A phenylalanine sits where a strand gives way to a loop, on a surface it shares with tyrosines, small hydrophobic side chains and charges of both signs. This is our site on the target, a pyridoxamine 5'-phosphate oxidase N-terminal domain-containing protein from Candidatus Cloacimonadota.

The target sequence is: MARVHESALQAEALSWIRQNQYSYLATLDKKQPRVRPIVLFSYNDAYWFITFSGDSKIQQIASNRQVEVCIPLHQDGQTGYIRLTGTASIVNNNNDKAEAAEQCYFFDEYFNGYDDPDFALISFDPSDVEFLRPGENFSQSFTLKRY

The starting design is a helical minibinder of 72 residues: SEDEPGKLTDAQVDRIARKALANPNDTIEQMLQKLIDDFERLIHLYDDPDMQAKLRKMVSTLKEQLEEVKGQ

Modelled complex:
């Protein structure tokens, strides 16, 4: 019963994540929390951020991998959210960067190929979810399971 | 004080805007929407608060212009 419920809840949360790529990323600058809007990409059963190298978030993640992502949800005039707690890593692998360049439909507007020195790729490994379905009063929390 | 690689400049933003407006077959409405979309993406790709504030002001003005064009 609990496993079936969590599986269905997870599938619903993942469906919302795929539909709502605009998010907010929280990082730590030593002890100072920093938050900015960011696009979350979902592909290959993994999560990624495509961004500019040299950004302050790159330095912050390099120093402390602990991050959180908040995805606002809206449906029928009601609000909710998904909060993803996990770790982030800077990706230097050329195959992963080439795949990101193919998956990002607007990549060529900002970067000259996957080897552009201005392009940075971040992998995001979420472990825990807090899900407030639009219109509900209380969130549900669970650990992400791989199937 | 150091130059940070990958920091957006006014020239880079201008280049992106020119690229968004490159299609001569676009209507004014389509050109405005493309520019709004590009600037909103830049706000999410880059966390430079001063540049983000500039981009948000540009987006706000463009959205007003888009509403005016749609009312014609």

Every structure and binding outcome here comes from computation, and none has been measured. Each candidate is compared with the reference, the best design so far. At first that is the starting design, which has no reliably predicted position on the target and so no contacts to read.

Is R41I, in the binder's second helix, tolerated without loss of affinity? No, predicted affinity is lost. A long, positive side chain becomes a branched hydrophobic one, but neither version docks convincingly, so contacts cannot explain the loss.

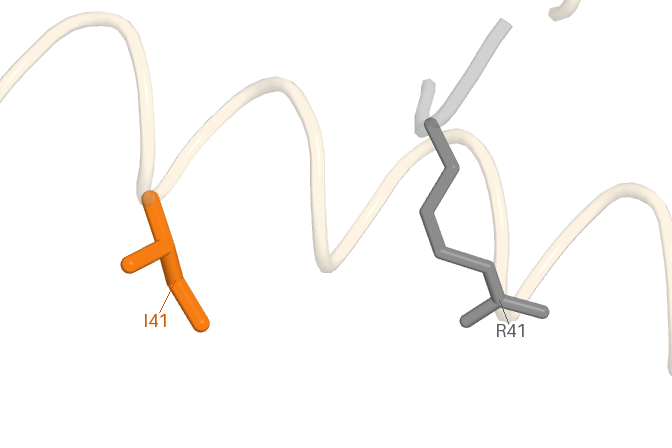
R41I, with the old side chain gray and the new one orange; target residues, blue in close-ups, are too distant to appear. These views use one predicted model apiece and draw its polar contacts as dashes; some don't hold up in repeat predictions, and the text doesn't count them.

Would I16L, in the first helix, hurt the binder's grip on the target? Yes, it is predicted to weaken binding. The mutation only moves a branch along the side chain, and with the binder's position still uncertain, the cause stays open.

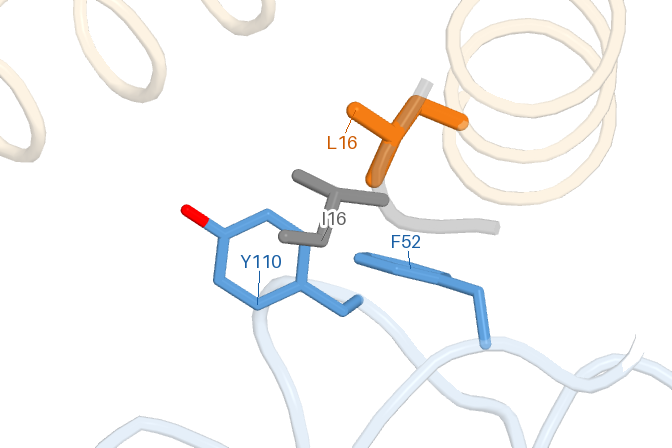
I16L beside the target's Phe52 and Tyr110, with the old binder laid onto the new pose.

Would ordering K19Q, Y46F and D47Q together give me a better binder? No, a worse one is expected. The first helix loses a positive charge, while the loop after the second loses a hydroxyl and a negative charge. Their effects cannot be separated.

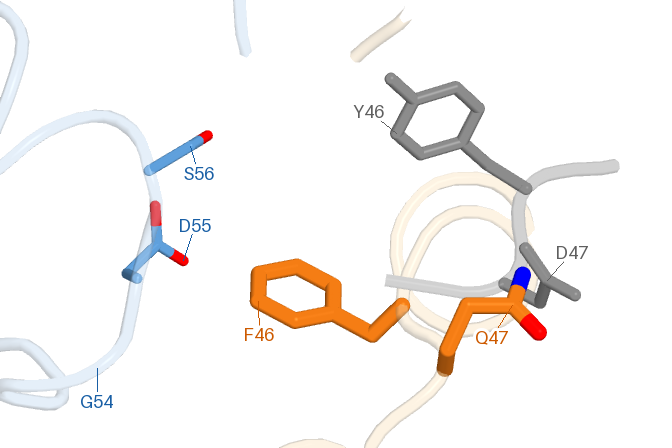
D47Q and Y46F with the target's Gly54, Asp55 and Ser56.

I need a binder at least as good as the reference. Does the candidate with D38Y, R41L and R56V clear that bar? No, it is predicted to fall short. Three charged residues in the second and third helices become more hydrophobic, yet no dependable interface appears.

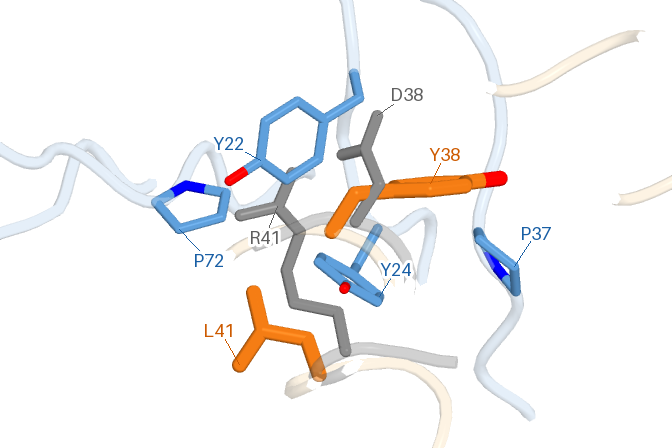
R41L and D38Y with the target's Tyr22, Tyr24, Pro37 and Pro72.

True or false: L45R makes the binder weaker. True, modelled binding weakens. A hydrophobic side chain at the end of the second helix gives way to a charge. That would be costly to bury, though there is no trustworthy complex to check the idea against.

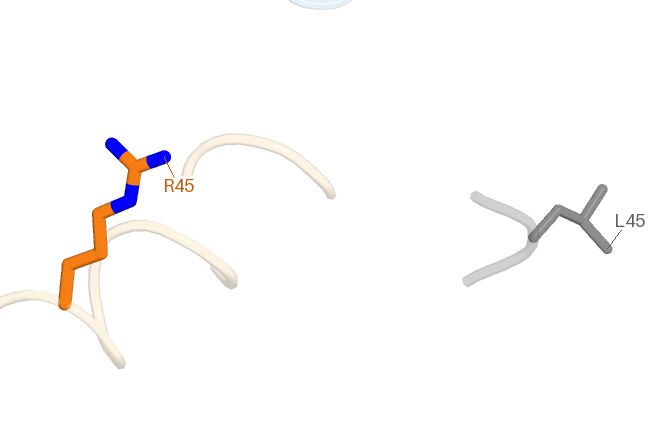
L45R, with no target residue near enough to draw.

Can the binder take E4P, R41Q and Y46F without losing affinity? No, computed affinity drops. Proline restricts the opening loop, the second helix loses a charge, and the following loop loses a hydroxyl. Docking remains unresolved, and no single mutation can be blamed.

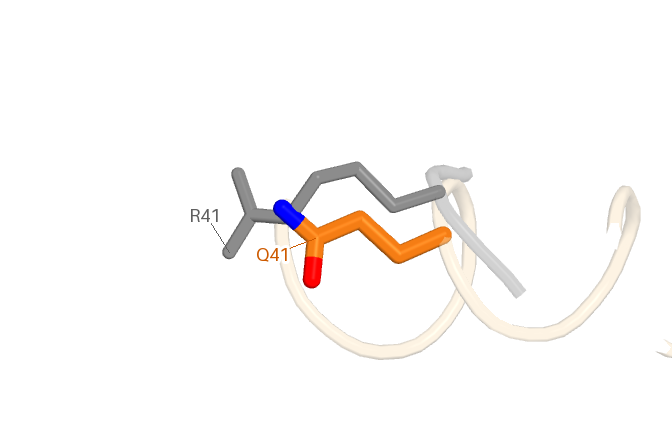
R41Q in the triple mutant, with no target residue in drawing range.

Would R41Q alone hurt the binder's grip? Yes, it should weaken binding, according to the prediction. Polar glutamine fails to replace arginine, just as hydrophobic isoleucine does. That suggests the charge or reach of arginine matters, although there are no contacts to confirm it.

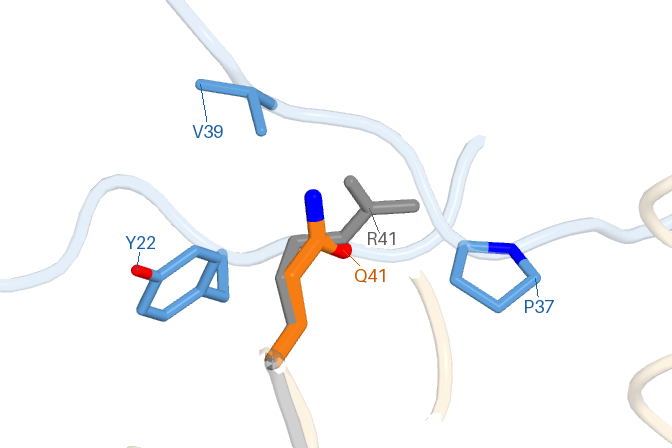
R41Q with the target's Tyr22, Pro37 and Val39.

Would ordering H44V get me a better binder than I have now? No, the prediction is an equivalent one. This candidate does take a defined position, with Val44 in the second helix resting against the target's Pro37 and Ile38. Valine suits those nonpolar neighbors, but the contacts bring no clear gain, so His44 stays.

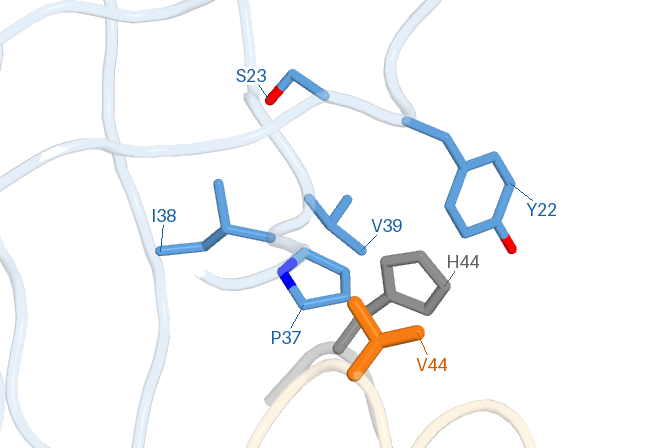
H44V with the target's Tyr22, Ser23, Pro37, Ile38 and Val39.

Does L45S meet my requirement of at least matching the reference? No, its predicted binding falls short. The complex is too uncertain to inspect, but small serine and large arginine both do worse here, hinting that leucine's hydrophobic character is useful.

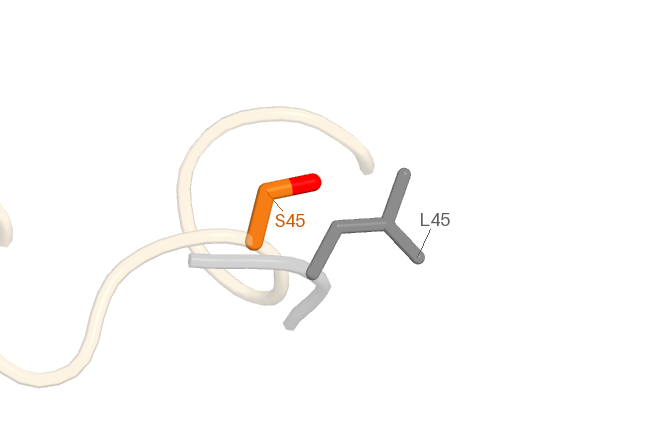
L45S, with no target residue close enough to show.

True or false: combining E4T, P5Y and R41V weakens binding. True, in the model it does. Two mutations alter the opening loop, and the third puts valine, a poor helix former, in the second helix. No clear docking emerges. The result fits a preference for Arg41 without isolating it.

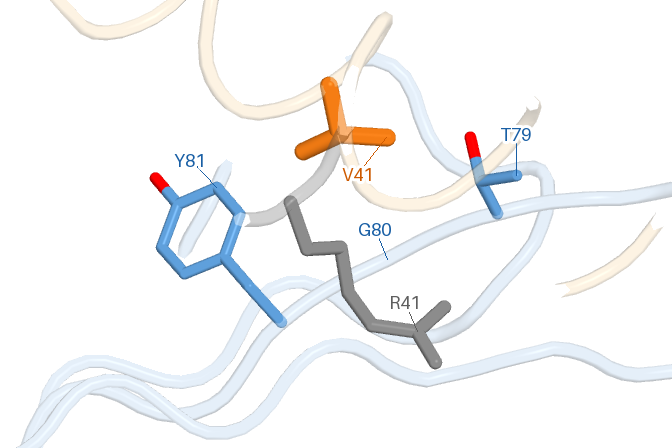
R41V with the target's Thr79, Gly80 and Tyr81.

Are D38V, L42P and Y46Q tolerated together? Yes, and predicted affinity even improves. The binder now settles onto the site. In its second helix, Val38 lies against the target's Glu109 and Tyr110, and its backbone hydrogen bonds to that tyrosine. Pro42 meets the target's Tyr22, Pro37, Ile38 and Val39, while Gln46 in the following loop only grazes the target's Asp55.

Removing an acid near Glu109 may relieve repulsion, but no mutation can claim the gain alone. All three carry forward into the new reference.

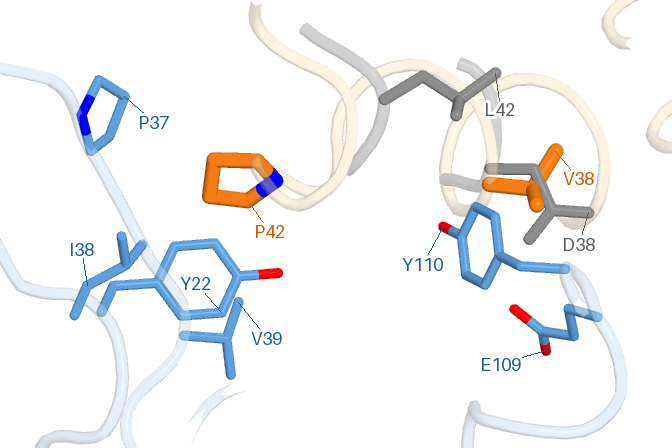
L42P and D38V with the target's Tyr22, Pro37, Ile38, Val39, Glu109 and Tyr110.

Would Q12K, in the first helix, loosen the binder's grip? No, it is predicted to improve it. Gln12 touches the target's Phe52 and hydrogen bonds to its Asp118. Lys12 instead forms a salt bridge with Asp118, a pairing of opposite charges that plausibly explains the gain.

The binder also shifts. Its Pro42 reaches the target's Tyr110, and its His44 meets Tyr22 and Pro37. Meanwhile, its Lys19 loses a hydrogen bond to the target's Asn112, and its Val38 and Arg41 stop leaning on Tyr110 and Val39, respectively. This rearrangement may contribute too. The candidate becomes the reference.

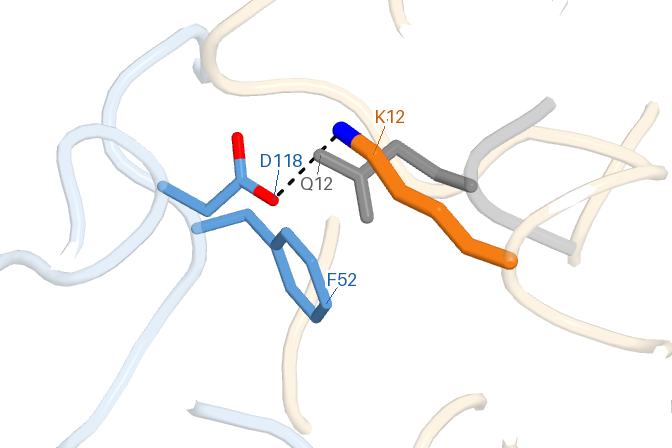
Q12K with the target's Phe52 and Asp118.

Would I get a better binder by ordering R56K? No, an equivalent one is expected. Arg56, in the third helix, only brushes the target's Pro37, and lysine keeps the charge while making no lasting contact. Little seems to depend on that touch, and the reference keeps arginine.

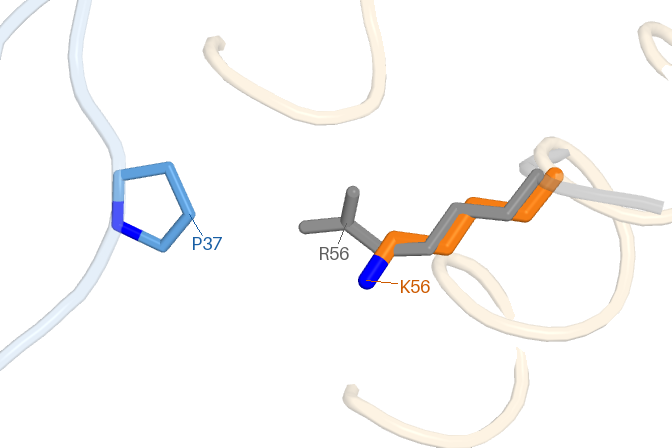
R56K with the target's Pro37.

I still need to match the reference. Does the candidate with G6V, P42W and D47R clear that bar? No, it is predicted to fall far short, and it loses its defined position on the target. In the reference, the backbone of Gly6 in the opening loop hydrogen bonds to the target's Gly54 and Asp118. Pro42 touches the target's Tyr110, and the binder's Asp47 forms salt bridges with Arg36 and Lys57.

Valine may distort the loop, tryptophan may be too bulky, and arginine would face two positive charges, despite the target's Asp55 nearby. Any of these could drive the loss.

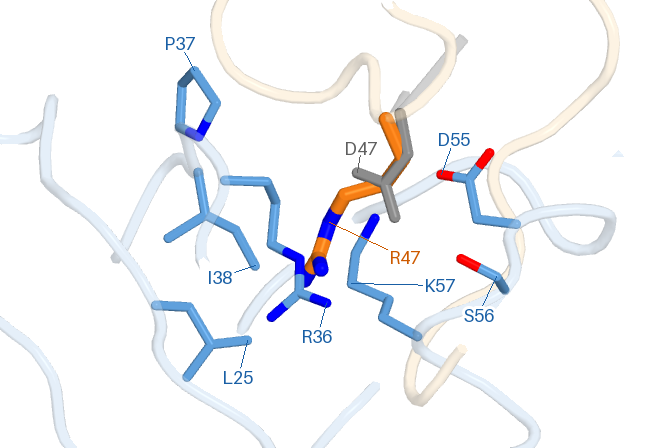
D47R laid onto the earlier pose, with target residues including Arg36, Asp55 and Lys57.

True or false: K7H, R41E and L45F together make a weaker binder. True, and by a large predicted margin, with docking again unreliable. In the reference, Lys7 in the opening loop hydrogen bonds to the backbone of the target's Gly54. Arg41 hydrogen bonds to the target's Tyr105 and Tyr110 and pairs with its Glu109. Leu45 nestles among the target's Val39, Phe52, Phe106 and Tyr110.

Glutamate would turn a salt bridge into repulsion, phenylalanine could crowd leucine's space, and histidine may not reach Gly54. How the damage divides among them is unknown.

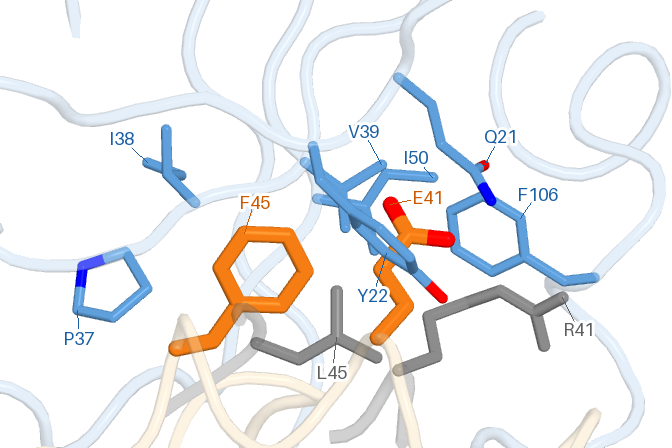
L45F and R41E laid onto the earlier pose, with target residues including Tyr22, Val39, Ile50 and Phe106.

Is P42L tolerated without loss of affinity? Yes, and predicted affinity improves greatly. Pro42 touches only the target's Tyr110, whereas leucine spans both Phe52 and Tyr110, and the binder's Val38 settles back against that tyrosine. Leucine probably fills the space between the rings better, and it restores the backbone hydrogen bond donor that proline denies a helix.

The mutation is kept. Since it returns position 42 to its starting residue, the earlier triple mutant likely owes its gain to D38V, Y46Q or both.

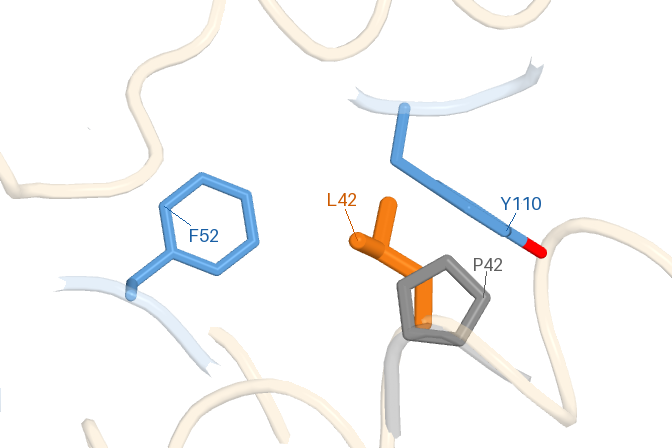
P42L with the target's Phe52 and Tyr110.

That candidate is the best overall. It differs from the start by Q12K, D38V and Y46Q, and is predicted to bind far better, with a confidently modelled interface.

Its sequence is: SEDEPGKLTDAKVDRIARKALANPNDTIEQMLQKLIDVFERLIHLQDDPDMQAKLRKMVSTLKEQLEEVKGQ

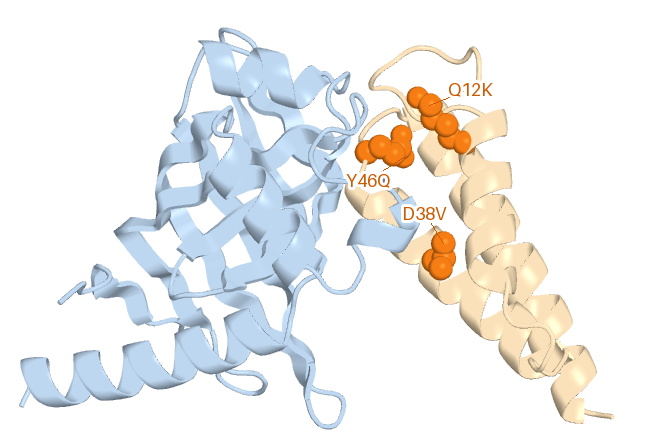
The final complex, with the target pale blue, the binder pale orange and side chains that differ from the start as orange spheres.

What the predictions favor against this target is a helix that presents medium-sized hydrophobic side chains to the aromatic patch of Phe52, Phe106 and Tyr110. The binder's Leu42 and Leu45 form the center, supported by Val38, Ile16 and Leu8. Position 44 faces the target's Pro37 and Ile38 and, in the starting design at least, accepts histidine or valine.

Around that center, the predictions favor matched polar partners: lysine at 12 for the target's Asp118, arginine at 41 for its Tyr105 and Tyr110, and aspartate at 47 for its Arg36 and Lys57. Glycine at 6 supplies backbone hydrogen bonds, and Gln46 rests on the target's Phe52. The evidence for binder positions 6, 38, 46 and 47 is less direct, since they change only in combinations.

The changes to avoid are replacing Arg41, putting a polar or charged residue at 45, placing proline at 42, and even the modest swap of Ile16 for leucine. Large aromatics at 42 or 45 and a positive charge at 47 also deserve caution, as each appears only in a combination predicted to bind far worse.